# A nanobody against a helix and strand of a ketosteroid isomerase-like protein

The surface this nanobody covers is formed by an N-terminal helix and a neighbouring β-strand of its target, a ketosteroid isomerase-like protein from Bacillales. Both elements carry a mixture of hydrophobic, polar and charged side chains.

Target sequence: MLRSLNQFIQEYERATNTHDFNQVRPLIKWDAVYFFSDGAFRGIEEIEAVFNRNWNTIQDETYRITDVEWLSYSDTMATCIYHYYWRGFFKGEVREGRGRGTNIMVKEDGKWKMIHEHLSPLPK

Starting nanobody (VHH) sequence: DVQLVESGGGLVQPGGSLRLSCAASGFLPSDDFMGWFRQAPGKEREFIGAISLSQRFKFYAVSEKGRFTISRDNSKNTLYLQMNSLRPEDTAVYYCAAGDDVDYDEDTPDYWGQGTLVTVSS

Predicted starting complex, target first:
Amino acid sequence: MLRSLNQFIQEYERATNTHDFNQVRPLIKWDAVYFFSDGAFRGIEEIEAVFNRNWNTIQDETYRITDVEWLSYSDTMATCIYHYYWRGFFKGEVREGRGRGTNIMVKEDGKWKMIHEHLSPLPK
Amino acid sequence: DVQLVESGGGLVQPGGSLRLSCAASGFLPSDDFMGWFRQAPGKEREFIGAISLSQRFKFYAVSEKGRFTISRDNSKNTLYLQMNSLRPEDTAVYYCAAGDDVDYDEDTPDYWGQGTLVTVSS
Repeated sequence: MLRSLNQFIQEYERATNTHDFNQVRPLIKWDAVYFFSDGAFRGIEEIEAVFNRNWNTIQDETYRITDVEWLSYSDTMATCIYHYYWRGFFKGEVREGRGRGTNIMVKEDGKWKMIHEHLSPLPK
Repeated sequence: DVQLVESGGGLVQPGGSLRLSCAASGFLPSDDFMGWFRQAPGKEREFIGAISLSQRFKFYAVSEKGRFTISRDNSKNTLYLQMNSLRPEDTAVYYCAAGDDVDYDEDTPDYWGQGTLVTVSS
């Protein structure tokens, strides 16, 4: 069970780094809720819009998920916390950020899907 | 051919601390797991927690939250279990395990150590 959950996180990270929401969309439930530092995004359409906005704002962004800890899991639901790190370019200058995430996922028709993500940037 | 050898068990007072080690030899892929189980006399073997060899993923059994910490030193190919605030009910044989998945099911790991005895008694 833990291997499939870890593989799902790795797939989510990989898909995010493609900067192509067609790769990410299958990994997110249609009614998921994402909290980023700049807003709340409800449902797949709002989530797609914010992913595309972020990719258009920071060029060549790389995104890493580390220190994943599974707080709870079953055959149908799981919750993890983790650290994230991103790096890219804004108007030619390096930008980067770090923070913590909390994600909730469900198994739907044999496939894991995100239903919630909450990112909290670390203080400067 | 993977071999796991535990060490660091012994007698400890209630409230004390102990660090167990598991030296691994042979090849394990970086996305494989190492973990800890324990078995008290007359009881089923129970899962404590696991960490991937990349150290990217960790999991702990809920019942051991906050008292036990799993870590790994990749340079020594060694898994650790730090146990704090020990209680008499922690008395058990502690086993190191490894495989391409390690979870609550003791049939999931591919490799096992011989075990190291921890006795918590005044």

Residues are numbered sequentially along each chain, not by an antibody scheme. On the target, Met1 leads into the helix, which presents Leu2, Arg3, Asn6, Ile9, Gln10 and Glu13, while the strand region runs from Ile65 to Tyr73.

All structures and binding effects here come from a computer model's assessment of the interface, not from measurement. Each round makes one mutation in the best design so far, beginning with a nanobody that the model cannot place reliably on the target.

## Binder positions in CDR3 and CDR2

In round 1, Asp101Gln in CDR3 is predicted to impair binding. It replaces a short, negatively charged side chain with a longer, neutral amide. Neither version has a dependable pose, so contacts cannot explain the difference.

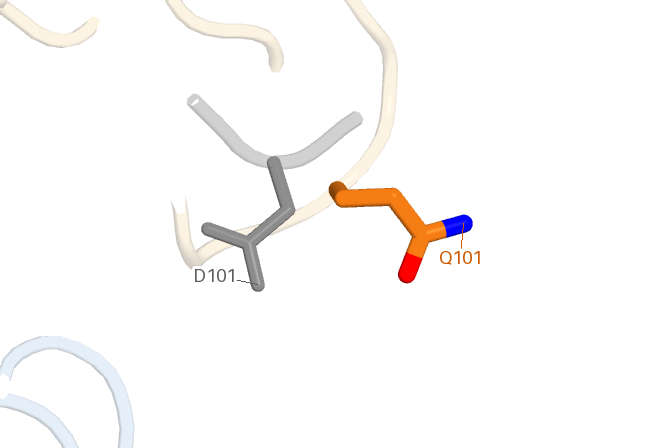
Asp101Gln, with the old binder laid onto the new pose, the old side chain gray and the new one orange; target residues, blue in close-ups, are too distant to be drawn. Each close-up shows one of several predicted models, with close polar atoms joined by dashes; some don't hold up in repeat predictions, and the text doesn't count them.

Round 2 tries Asp101Ser, which is also predicted to impair binding. Serine is small and polar, and the placement remains uncertain. Both replacements remove a negative charge, so the carboxylate may be useful here.

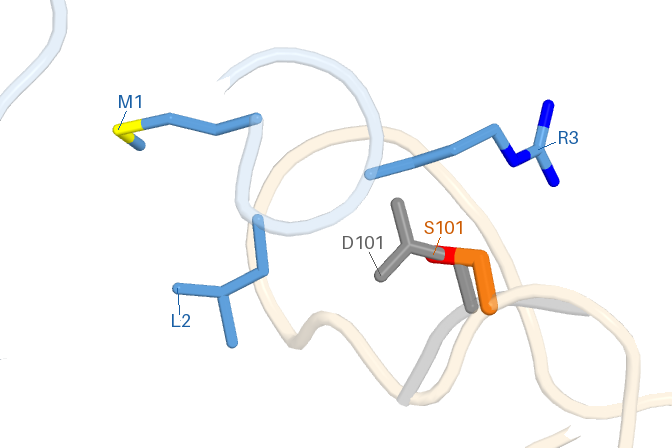
Asp101Ser with target residues Met1, Leu2 and Arg3.

Arg56Tyr, in CDR2, is predicted to impair binding in round 3. A flexible, positively charged side chain becomes a neutral aromatic one, with no trustworthy structure to show what either touches.

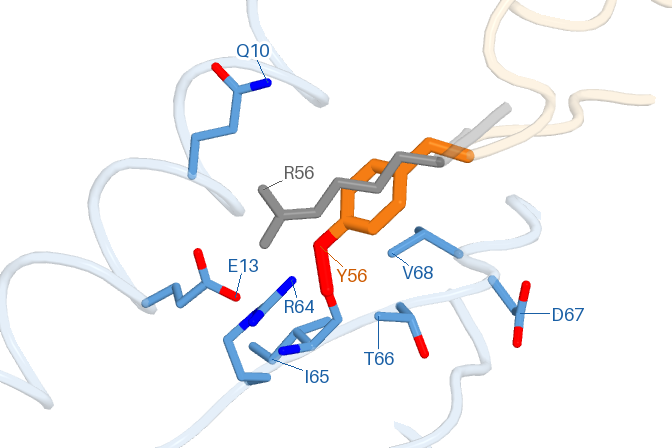
Arg56Tyr with target residues including Gln10, Glu13, Ile65 and Val68.

Round 4 changes the next residue, Phe57Leu, and the prediction is again impaired binding. Leucine keeps the hydrophobic character but gives up the broad, flat ring. The pose is too uncertain to link this to a particular contact.

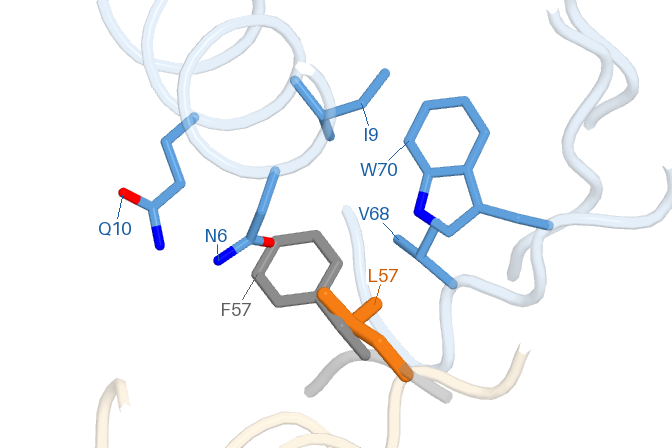
Phe57Leu with target residues Asn6, Ile9, Gln10, Val68 and Trp70.

In round 5, Arg56Trp is predicted to impair binding. Like tyrosine, tryptophan trades the charge for a ring and leaves the placement unresolved. The starting sequence remains the best design so far.

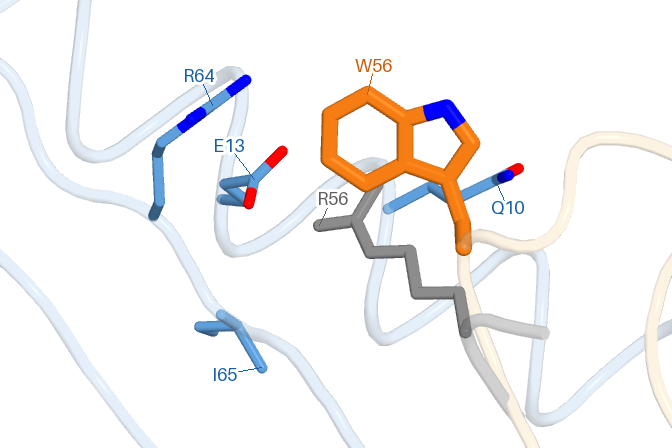
Arg56Trp with target residues Gln10, Glu13, Arg64 and Ile65.

## CDR1 and the start of the helix

Round 6 introduces Phe33Leu in CDR1, which is predicted to improve binding greatly. The nanobody now adopts a well-defined pose, in which Leu33 only grazes the target's Leu2, Arg3 and Asn6. Such light contact hardly accounts for so large a gain. One possibility is that the bulkier phenylalanine keeps the rest of the binder from settling against the target. Leu33 is carried forward.

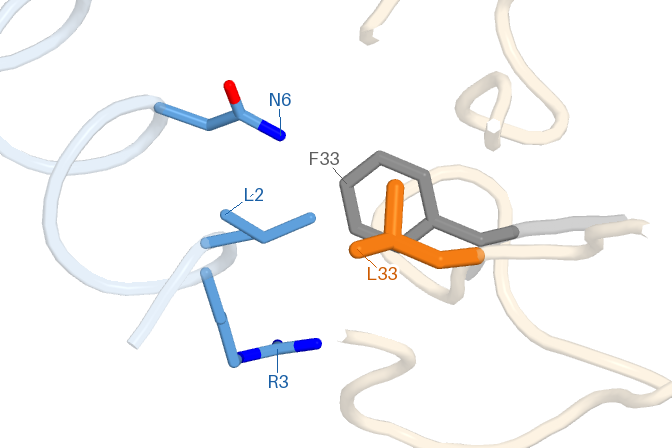
Phe33Leu with target residues Leu2, Arg3 and Asn6.

## CDR2 along the strand and helix

Lys58Val, in round 7, is predicted to impair binding severely. The backbone of Lys58 hydrogen-bonds to the backbone of target Val68 and Trp70, as paired β-strands do. Valine keeps these bonds and rests against target Glu69. Elsewhere, binder Tyr104 gains contact with target Tyr73, while the framework residue Phe47 loses contact with target Leu2. That loss may matter, as may the removal of a positive charge near Glu69, but the contacts do not settle the cause. Lysine stays.

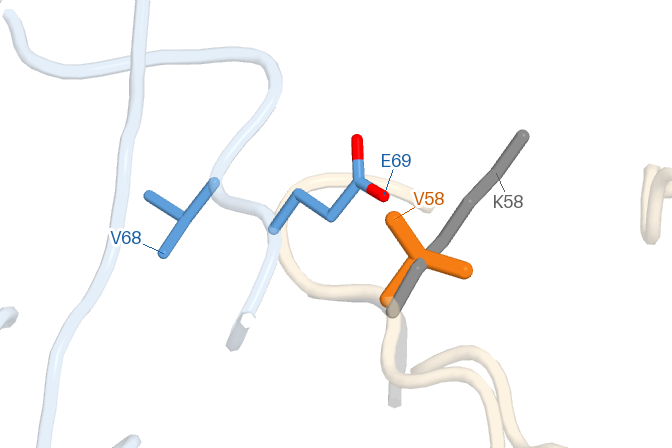
Lys58Val with target residues Val68 and Glu69.

Round 8 tests Arg56Glu, and it too is predicted to impair binding severely. In the best design so far, Arg56 forms a salt bridge with target Glu13, a hydrogen bond to the backbone of Ile65 and a backbone-to-backbone bond with Val68. With glutamate, the model no longer finds a reliable pose. Reversing the charge probably turns attraction to Glu13 into repulsion. A need for arginine's charge and hydrogen-bond donors would also fit the earlier tyrosine and tryptophan results.

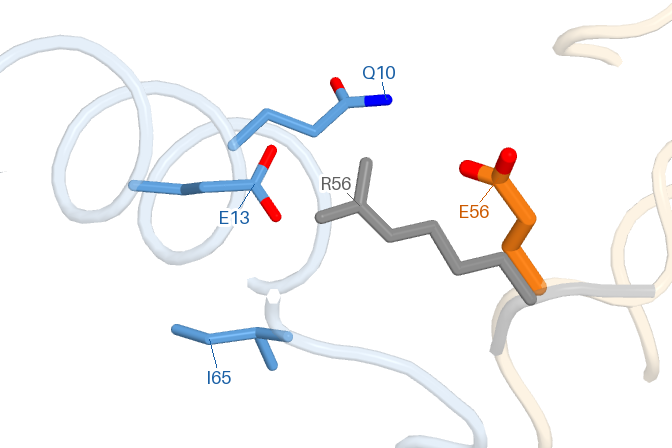
Arg56Glu with target residues Gln10, Glu13 and Ile65.

For Phe57His in round 9, the prediction is strongly impaired binding. Phe57 lies against Asn6, Ile9 and Gln10 of the target helix and Val68 of the strand. Histidine adds hydrogen bonds to target Asn6 and Trp70 but loses the contact with Gln10. Together with the leucine result, this suggests that the site prefers the shape and nonpolar surface of a phenyl ring, and that new hydrogen bonds do not make up for losing them.

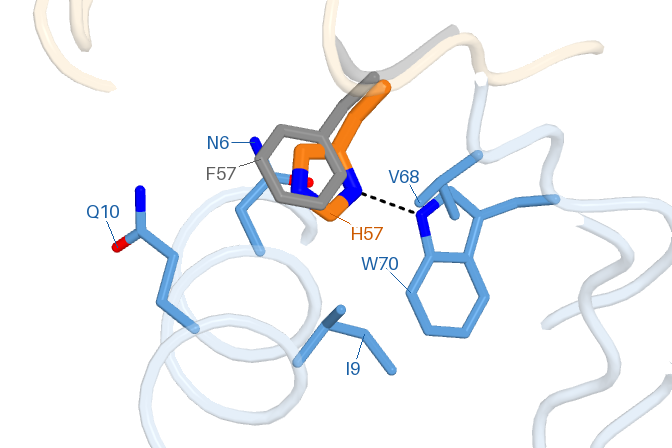
Phe57His with target residues Asn6, Ile9, Gln10, Val68 and Trp70.

Round 10 brings Phe59Tyr, which is predicted to improve binding. The ring keeps its contacts with target Leu2, Trp70 and Tyr73 and gives up the one with Asn6. Binder Leu33 now sits against target Leu2, and binder Asp100 against Arg3, although binder Tyr60 loses a backbone hydrogen bond to Tyr73. The new hydroxyl has no evident hydrogen-bond partner on the target, so the benefit may come from a small shift in how the binder sits. Tyr59 is kept alongside Leu33.

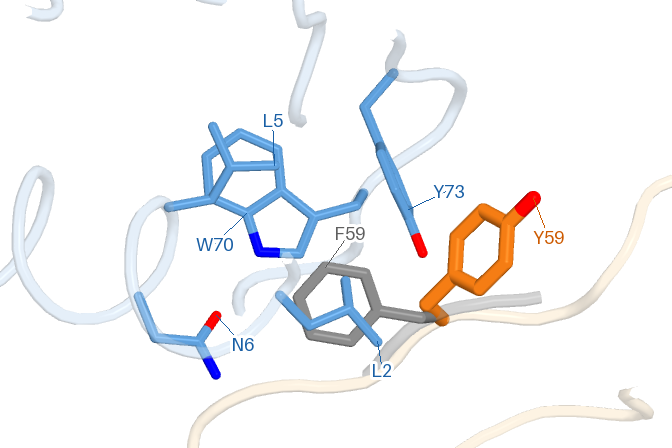
Phe59Tyr with target residues Leu2, Leu5, Asn6, Trp70 and Tyr73.

## Side chains of CDR1 and CDR2

In round 11, Leu33Tyr is predicted to impair binding. Tyrosine preserves the contact with target Leu2 and adds both packing and a hydrogen bond with Asn6. However, the neighbouring binder residue Asp32 loses its salt bridge to target Arg3. Both aromatic residues seen at position 33 fare worse than leucine, which suggests that a ring is too bulky for this spot.

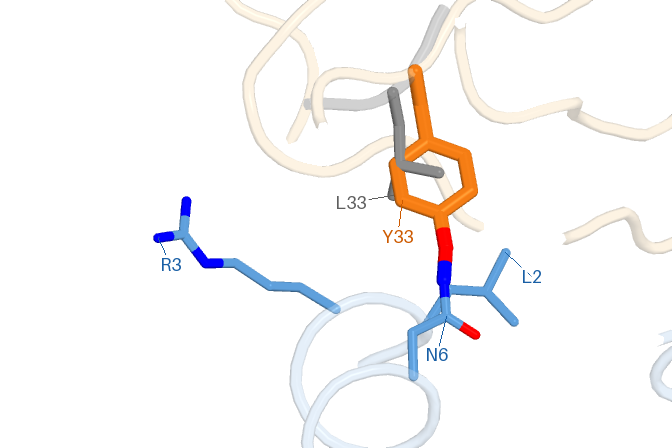
Leu33Tyr with target residues Leu2, Arg3 and Asn6.

Gln55Asn, in round 12, is predicted to leave binding essentially unchanged. Neither amide makes a lasting contact with the target, so shortening this CDR2 side chain by one methylene group plausibly matters little. The design retains Gln55.

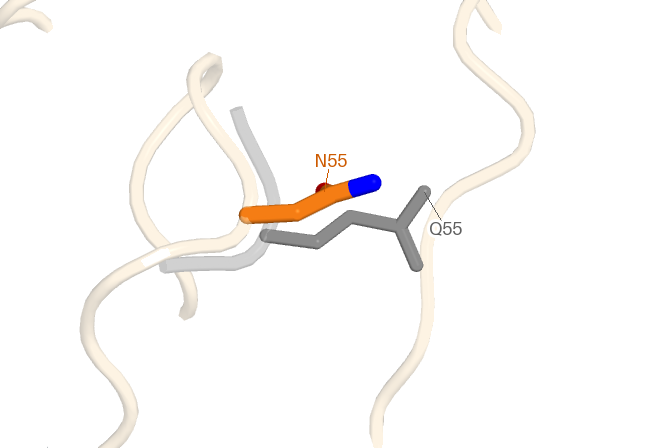
Gln55Asn, with no target residue near enough to be drawn.

## CDR3 near the target's Arg3 and Tyr73

Round 13 makes Asp100Pro, a mutation predicted to impair binding. Asp100 touches target Arg3 and hydrogen-bonds to it through the binder's backbone. Proline keeps the packing but loses the bond, and the salt bridge from binder Asp32 to Arg3 disappears as well. Proline restricts backbone geometry and has no amide hydrogen, so it may disturb the polar network around this arginine. Aspartate stays.

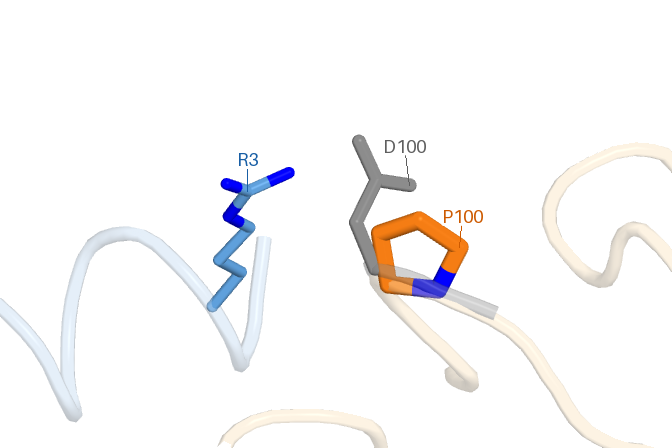
Asp100Pro with target residue Arg3.

With Tyr104Arg in round 14, binding is predicted to improve. Tyrosine lies against target Tyr73, and arginine maintains that contact while adding a hydrogen bond to the Tyr73 backbone. Its long chain and terminal donor groups seem suited to doing both jobs. At the helix, binder Leu33 gains packing against target Arg3 as binder Asp100 loses it. Arg104 joins the best design so far.

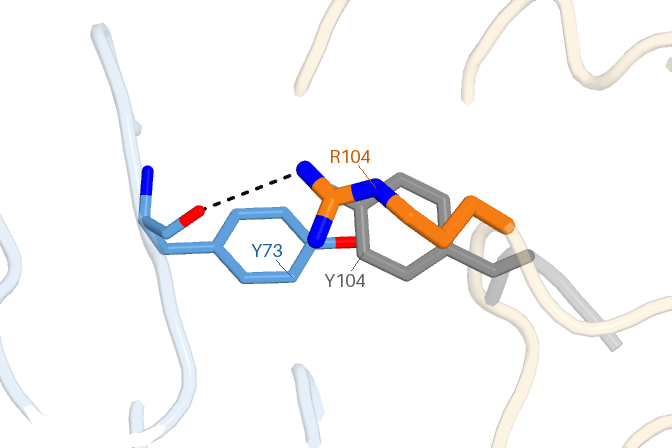
Tyr104Arg with target residue Tyr73.

Arg104Pro, in round 15, is predicted to impair binding sharply. Proline still touches target Tyr73 but cannot donate the hydrogen bond. Binder Leu33 also loses contact with target Arg3, and binder Phe47 with Leu2, suggesting that a constrained CDR3 alters the fit well beyond the mutated position. Arginine is retained.

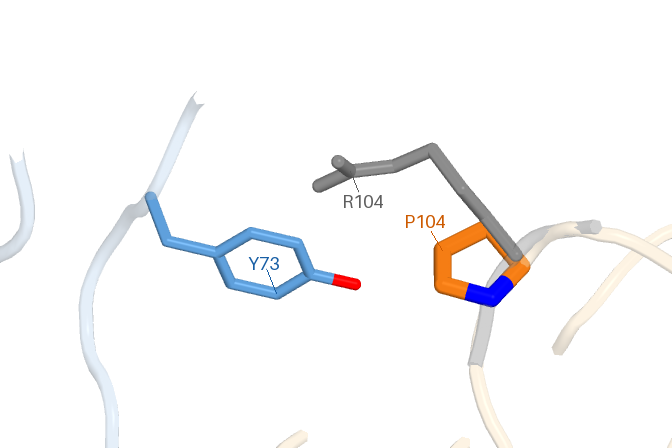
Arg104Pro with target residue Tyr73.

## Where helix and strand meet

In round 16, Phe57Trp is predicted to impair binding by a large margin. Tryptophan touches the same target residues as phenylalanine: Asn6, Ile9, Gln10 and Val68. The differences appear at the start of the helix. Binder Asp100 gains packing and a salt bridge with target Arg3, but binder Asp32 loses its own bridge to Arg3, and Leu33 comes away from both Leu2 and Arg3. The larger ring may fit only by displacing CDR1, and the mutation is not kept.

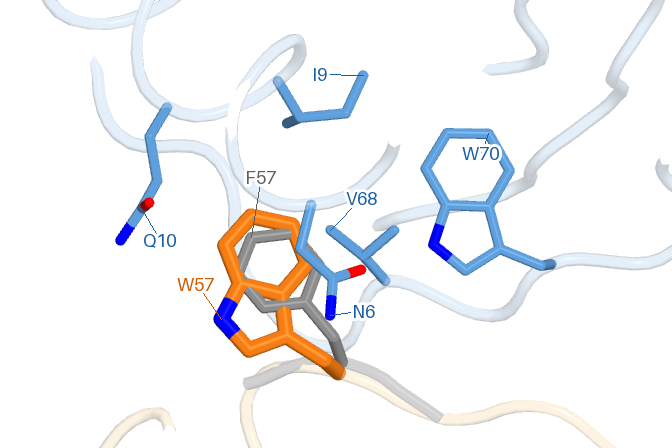
Phe57Trp with target residues Asn6, Ile9, Gln10, Val68 and Trp70.

## The whole interface

The best design overall combines Phe33Leu, Phe59Tyr and Tyr104Arg. It is predicted to bind far better than the starting nanobody, and its interface is modelled with confidence.

Final nanobody sequence: DVQLVESGGGLVQPGGSLRLSCAASGFLPSDDLMGWFRQAPGKEREFIGAISLSQRFKYYAVSEKGRFTISRDNSKNTLYLQMNSLRPEDTAVYYCAAGDDVDRDEDTPDYWGQGTLVTVSS

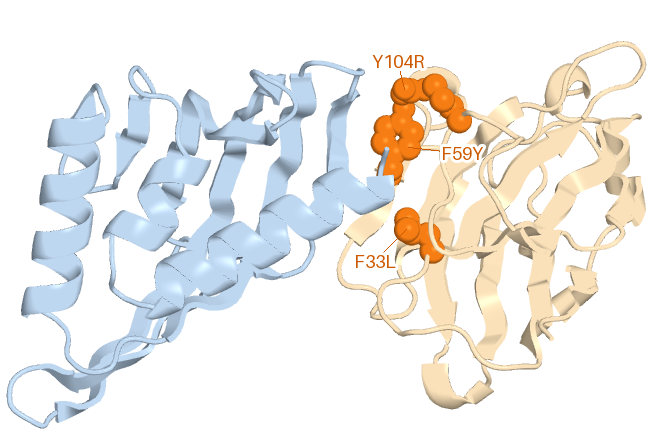
The final complex, with the target pale blue, the binder pale orange and the side chains that differ from the start shown as orange spheres.

The predictions favor a binder whose CDR2 backbone, at positions 56 and 58, pairs with the target strand at Val68 and Trp70. Along this segment they favor arginine at 56 to meet target Glu13, phenylalanine at 57 between helix and strand, lysine over valine at 58 beside Glu69, and tyrosine at 59 against Leu2, Trp70 and Tyr73. In CDR3, arginine at 104 offers target Tyr73 both packing and a hydrogen bond.

At the target's N terminus, the favored design combines hydrophobic and acidic residues. Binder Leu33 and Phe47 cover target Leu2, while binder Asp32 forms a salt bridge with Arg3. The binder's Asp100, Asp101 and Asp103 supply hydrogen bonds around target Met1 and Arg3. The Asp32 and Phe47 contacts look worth preserving because their loss repeatedly accompanies poorer predicted binding, although neither residue is mutated directly.

The predictions argue against aromatic rings at binder position 33, aromatic or acidic residues at 56, smaller, more polar or larger substitutes for Phe57, neutral replacements for Asp101, and proline at 100 or 104. They favor side chains that fit their own site while leaving the binder seated on both helix and strand.